The binder covers a mixed surface of the SCP2 domain-containing protein from an Actinomycetes bacterium, where helices bearing aromatic, methionine and charged side chains meet loops and strands.

Target sequence: MKLLSDEWLAFVSEQAAALPRSEGASLVMQHVVSGSPSGKVQCWVELRDGELVDLAVGKRADATCTITWTYEDALAALRGADLDVAFMRGRLKLDGDYRSFMYDLRPVFASPEGQALLAAVRSVTED

The starting design is a helical minibinder of 86 residues: SLEAEARRLLREKRAMFPVRHVLNLQVLDLEELIEEVQEEEGAAAEENPDVQDYRAQIAVLQGKQAKNYNEWLPVRAAHEATVALI

Folding the sequences together gives this model.
């Protein structure tokens, strides 16, 4: 599957059902991804206390945080690149409530279930 | 204790994210000001003294961003080393 394709997003949505409740990990993330095979891709993700509420291609007017990065940097992050380094080098640009993304999501993706999600998604994602 | 030292280092490490965030917003504000002049003046904007001043301010902020990153790296390394001893 290509990163951010419709089938990729559907797979992510399915795998995210296993994520544990994580109190306080609530936000609406707008992702803006440039340099994909299809050019610029926008998608949004809504989490409520660590649980996936919904995700879709497009723009979400009430997004609480906007994450801007390249397709290549997003692939690298999926493959284990350090998000703290990406942020501190300006490869991951955040606008709005950056604390929700950088701090509140950390326990979700550090959990065994979060790591299993990343591994499953990584295994089906093409270069 | 090692645990107390690890907590102190984690707090110090994380305290540098708000510093980077403020610097990023200051650069974005200046870039928006440049864009406004570019929309009105086109190529002539690059000769506008205000644009030249905004770009000089961005260069100063980029120096602060680099210093912030270079200060963050050793604190992160020390935190990781301390956790590994626990």
């Amino acid at each position: 599957m290509k990163l951010l394709s419709d089938e990729w997003l559907a797979f992510v949505s399915e795998q995210a059902a296993a994520l544990p409740r994580s109190e306080g990990a609530s936000l609406v993330m707008q992702h803006v991804v440039s340099g994909s095979p299809s050019g610029k891709v926008q998608c949004w993700v809504e989490l409520r206390d660590g649980e996936l509420v919904d995700l879709a291609v497009g723009k979400r007017a009430d997004a609480t945080c906007t994450i801007t990065w390249t397709y290549e940097d997003a692939l690298a992050a999926l493959r284990g690149a350090d998000l703290d380094v990406a942020f501190m080098r300006g490869r991951l640009k955040l606008d709005g409530d950056y604390r929700s993304f950088m701090y509140d999501l950390r326990p979700v993706f550090a959990s065994p279930e979060g790591q299993a999600l990343l591994a499953a998604v990584r295994s089906v994602t093409e270069d | 204790s090692l645990e107390a030292e690890a907590r102190r280092l984690l707090r110090e490490k994380r305290a540098m994210f708000p510093v980077r965030h403020v610097l990023n917003l200051q650069v974005l504000d200046l870039e928006e000001l440049i864009e406004e002049v570019q929309e009105e003046e086109g190529a002539a904007a690059e000769e506008n003294p205000d644009v030249q001043d905004y770009r000089a301010q961005i260069a100063v902020l980029q120096g602060k961003q680099a210093k912030n990153y270079n200060e963050w790296l050793p604190v992160r390394a020390a935190h990781e080393a301390t956790v590994a001893l626990i």

All structures and binding effects here are computed rather than measured, so they may be mistaken. Each variant is made from the best design so far, the incumbent, and compared with it. Mutations are always in the binder.

What does F17Y do in helix 1, where F17 nestles among target D84, F87, M88, M102 and Y103?

Result: The modelled interaction is about as strong as before, and the starting design stays. Y17 hydrogen-bonds to target D84 but loses M102, perhaps an even trade.

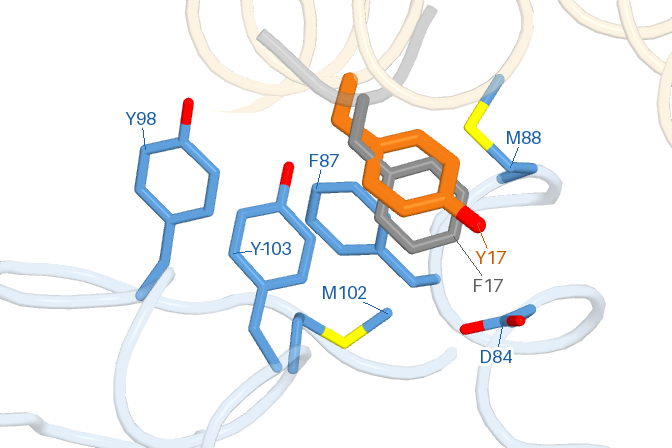
F17Y beside target D84, F87, M88, M102 and Y103, with the old side chain gray, the new one orange and target residues blue. These views use one predicted model apiece and draw its polar contacts as dashes; the text counts only contacts that most of the models share.

In helix 3, W72 lies against target D84, V85 and M88. How does W72V fare?

Result: The modelled interface deteriorates, so W72 is retained. The variant cannot be placed reliably on the target; valine is probably too small to cover the same patch.

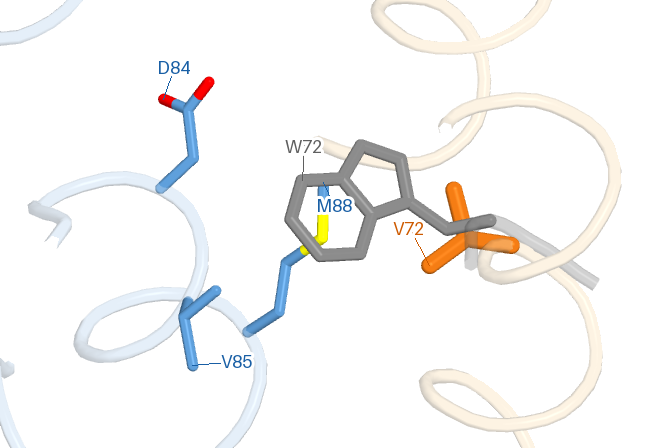
W72V with target D84, V85 and M88.

L25 in helix 1 only grazes target D95. What follows from L25F?

Result: The mutation is computed to be neutral and is not kept. F25 rests more fully on D95, but a nonpolar ring may gain little from a carboxylate.

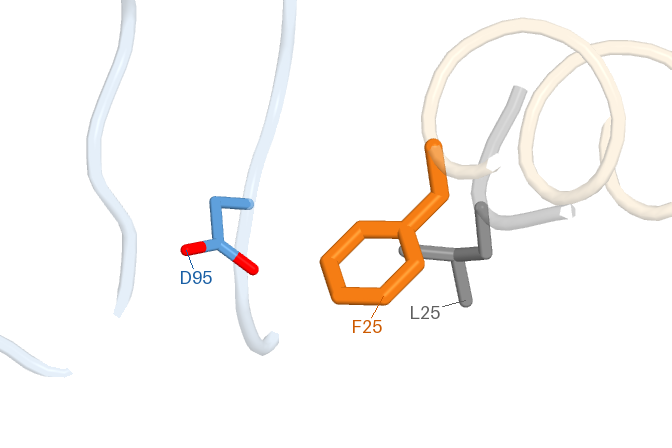
L25F next to target D95.

What about R20Y+L25E? In helix 1, R20 leans on target F87 and M88 and hydrogen-bonds to the M88 backbone, while L25 skims D95.

Result: This variant is expected to be a weaker binder and is dropped. Its placement is uncertain. A bulky ring might fit poorly, or glutamate might repel target D95, but neither mutation can be singled out.

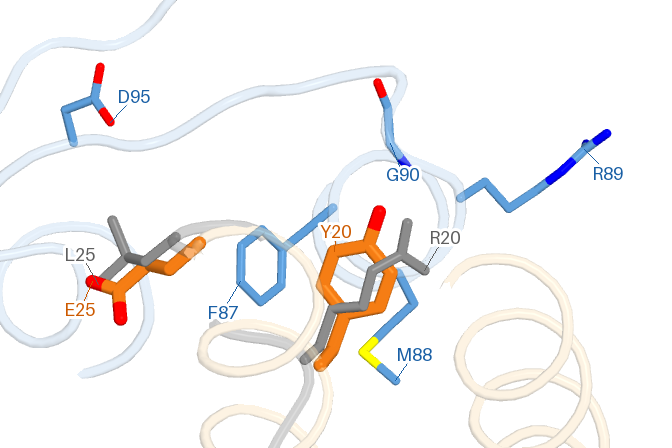
R20Y+L25E with target F87, M88, R89, G90 and D95.

M16 in helix 1 brushes target M88. What is the effect of M16R?

Result: Predicted binding hardly moves, and the incumbent stands. Arginine makes the same marginal contact, suggesting a peripheral position.

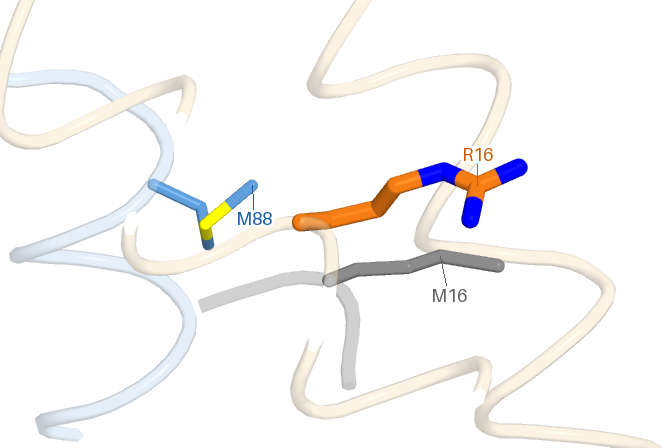
M16R near target M88.

How does M16F+V19E compare, given that M16 just reaches target M88 and V19, also in helix 1, has no lasting target contact?

Result: The modelled interface improves, and both mutations enter the incumbent. F16 still only grazes M88, and E19 finds no steady partner. Elsewhere, binder K13 forms a salt bridge with target D84 and binder R76 meets V85, though binder E80 nears the like-charged D82. The benefit may be indirect, as neither mutated residue's contacts explain it.

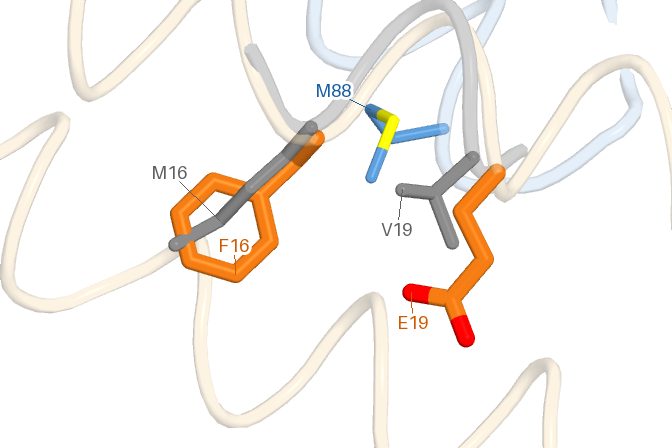
M16F+V19E with target M88.

H21 in helix 1 rests on target Y98. What happens with H21R?

Result: The modelled interaction gets much weaker, and H21 stays. No dependable binding geometry emerges. Possibly a second long, positive side chain is hard to accommodate beside binder R20.

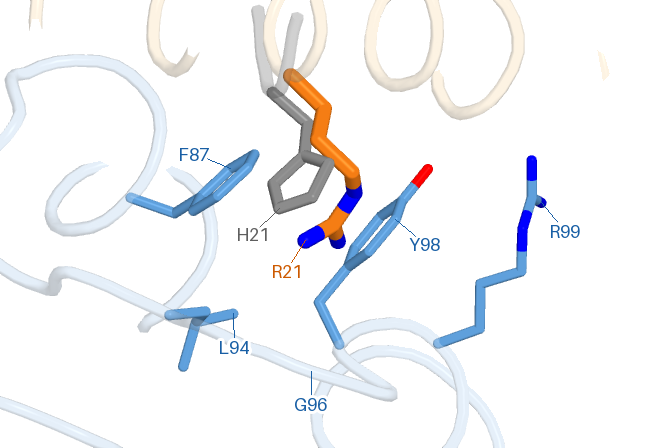
H21R laid onto the earlier design's pose, with target F87, L94, G96, Y98 and R99.

In helix 1, R14 contacts target Y103, and F17 contacts D84, F87, M88, M102 and Y103. Where does R14H+F17M lead?

Result: The pair is computed to be unfavorable and is discarded. H14 keeps Y103, but M17 loses D84 and M88, and the salt bridge from binder K13 disappears. Binder H21 and N24 do gain hydrogen bonds to the target backbone. Losing the ring at position 17 is a plausible cause, though it is not isolated here.

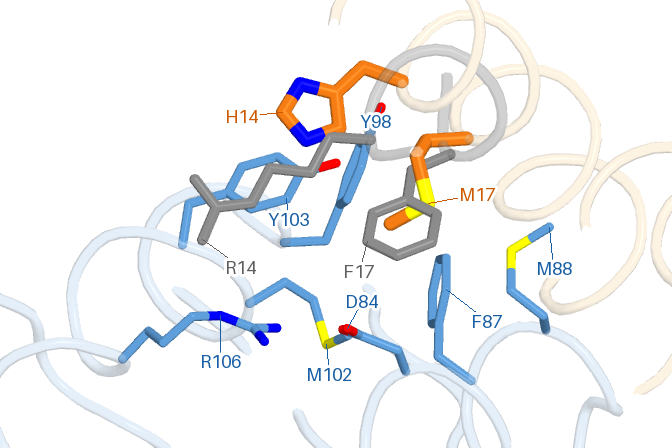
R14H+F17M with target D84, F87, M88, M102 and Y103.

R20 lies on target F87 and M88 and bonds to the M88 backbone. What does R20S bring?

Result: The modelled interaction gets much stronger, making this the incumbent. S20 touches both residues without that hydrogen bond. Binder H21 now bonds to the backbone of target L94, while binder N24 bonds to that of F87 and meets K93. Binder K13 and F17 let go of D84, and R76 of V85. The small serine probably lets helix 1 settle against the target backbone.

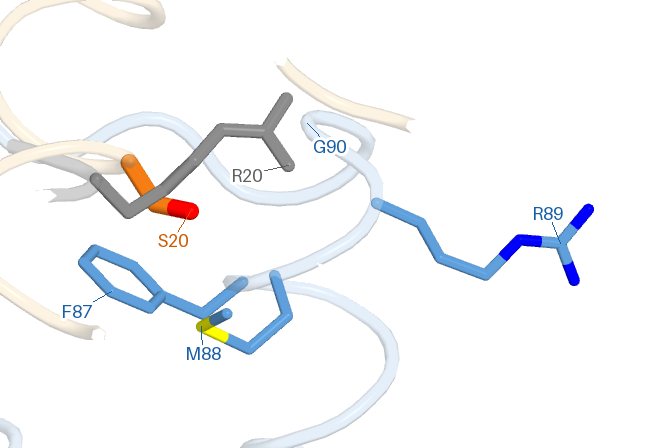
R20S with target F87, M88, R89 and G90.

L25 now sits against target D95, and Q65 in helix 3 against target R89. How does L25M+Q65R turn out?

Result: The modelled interface is neither better nor worse, so neither mutation is kept. M25 spans target K93, L94 and D95, and R65 adds a hydrogen bond to the R89 backbone. Confining flexible side chains may offset the extra contacts.

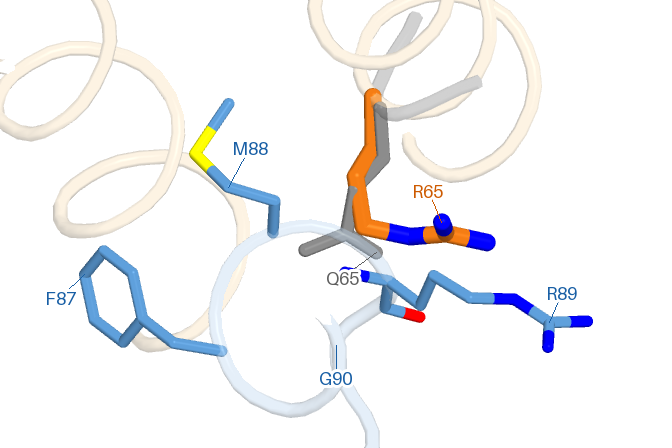
Q65R with target F87, M88, R89 and G90.

In the incumbent, H21 touches target Y98 and bonds to the L94 backbone. What does H21R do here?

Result: The variant is expected to be a stronger binder and becomes the incumbent. R21 lies along target F87 and Y98, hydrogen-bonds to the backbones of L94 and G96, and forms a salt bridge with D95. Binder N24 also gains a bond to the target L92 backbone. Only R20S distinguishes this from the earlier H21R variant, so removing the neighboring arginine likely relieves crowding or charge repulsion.

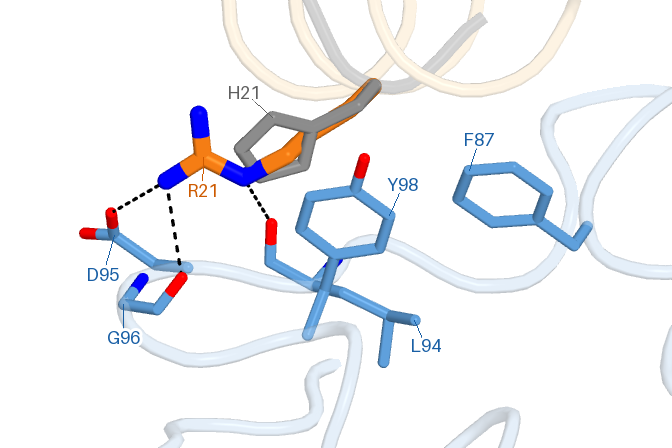
H21R with target F87, L94, D95, G96 and Y98.

R14 leans on target Y103. What comes of R14I?

Result: Computed binding holds level, and R14 remains. Isoleucine also contacts Y103, suggesting that this contact needs no positive charge.

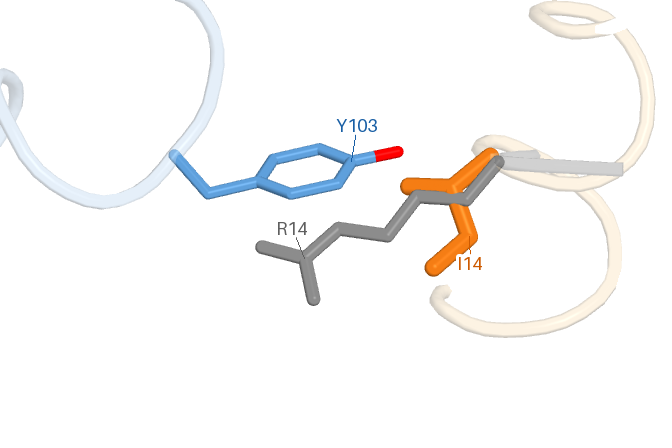
R14I beside target Y103.

N24 in helix 1 hydrogen-bonds to the backbones of target F87 and L92 and touches G90 and K93. How does N24K fare?

Result: The modelled interface deteriorates sharply, so N24 is kept. Lysine exchanges those bonds for one to the G90 backbone, and binder R21 loses its salt bridge with target D95. Asparagine's short amide, both donor and acceptor, probably matches this backbone in a way that lysine's long, donor-only chain cannot.

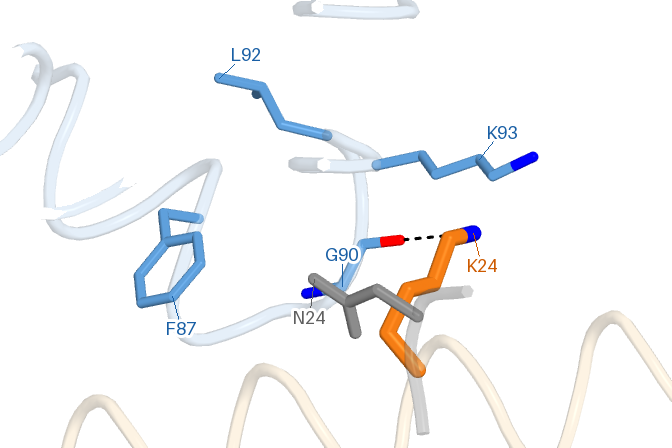
N24K with target F87, G90, L92 and K93.

F17 now contacts target F87, M88, M102 and Y103. What is the effect of F17Y in this setting?

Result: It is again computed to be neutral, and F17 stays. The same exchange of M102 contact for a hydrogen bond to target D84 appears to balance out.

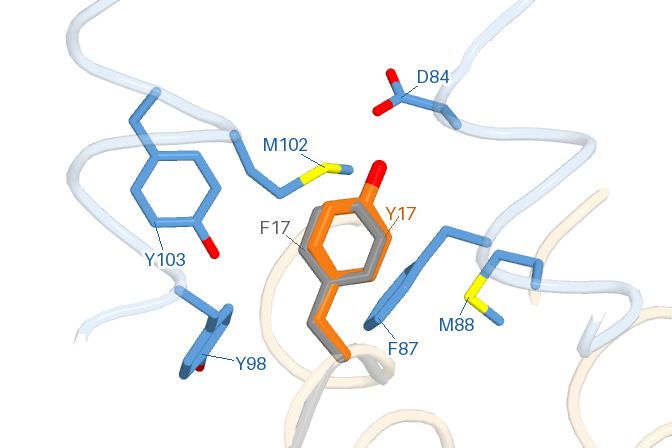
F17Y with target D84, F87, M88, M102 and Y103.

E35 in helix 1 forms a salt bridge with K40 in a target loop. What happens with E35W?

Result: The variant is expected to bind about equally well and is not adopted. W35 has no persistent target contact, so the lost bridge probably contributes little, as is common for exposed charge pairs.

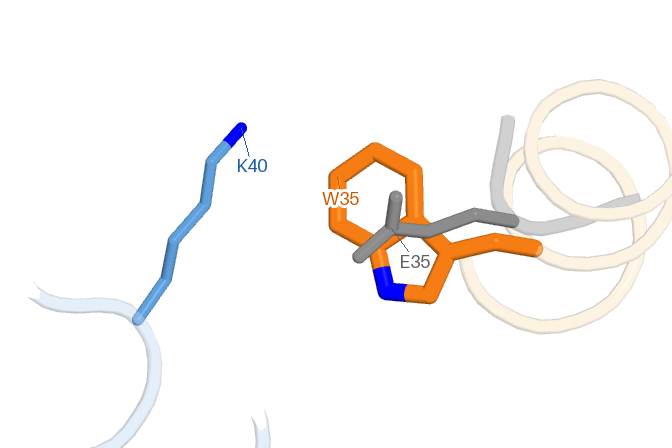
E35W with target K40.

Y69 in helix 3 rests against target M88 and R89. How does Y69L compare?

Result: The modelled interaction is essentially unchanged, leaving the incumbent in place. Leucine reaches both residues, so a ring seems unnecessary here.

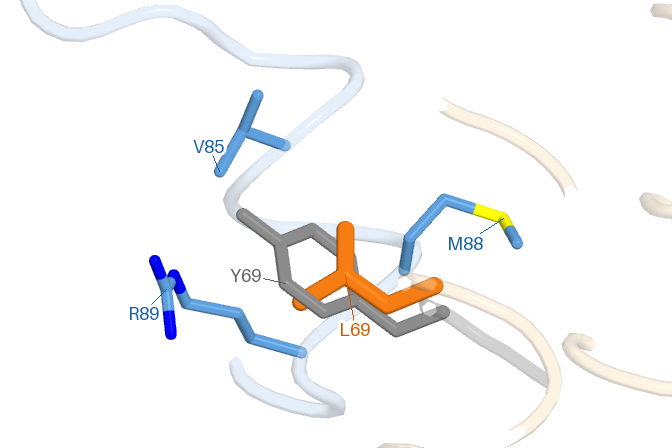
Y69L with target V85, M88 and R89.

The best design overall carries M16F+V19E+R20S+H21R. Its interface is predicted with confidence, and it is expected to be a much stronger binder than the starting design.

Final sequence: SLEAEARRLLREKRAFFPESRVLNLQVLDLEELIEEVQEEEGAAAEENPDVQDYRAQIAVLQGKQAKNYNEWLPVRAAHEATVALI

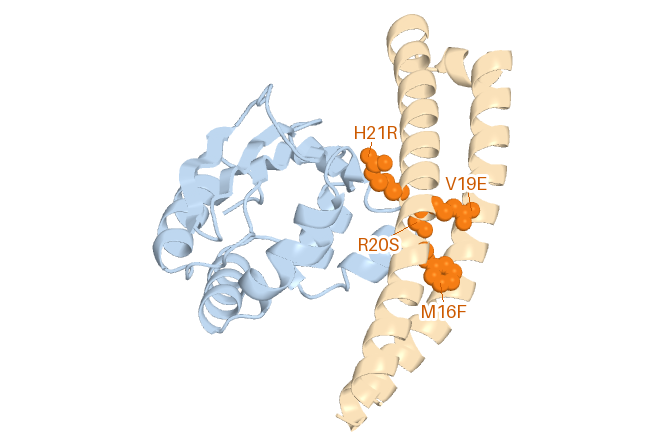
The whole final complex, with the target pale blue, the binder pale orange and side chains that differ from the start as orange spheres.

The predictions favor a binder whose helix 1 covers the target's hydrophobic patch and hydrogen-bonds to the backbone beside it. Binder position 17 suits phenylalanine or tyrosine against target F87, M88 and Y103. Position 20 suits a small serine, and with that in place, position 21 does better as arginine, reaching target L94, D95 and G96. Position 24 favors asparagine for the backbones of target F87 and L92. From helix 3, a broad tryptophan at 72 covers target D84, V85 and M88. M16F+V19E helps as a pair, for unclear reasons.

Binder positions 14, 25, 35, 65 and 69 tolerate some substitution without predicted gain. The changes to avoid are valine at 72, lysine at 24, arginines at both 20 and 21, and the pairs R20Y+L25E and R14H+F17M.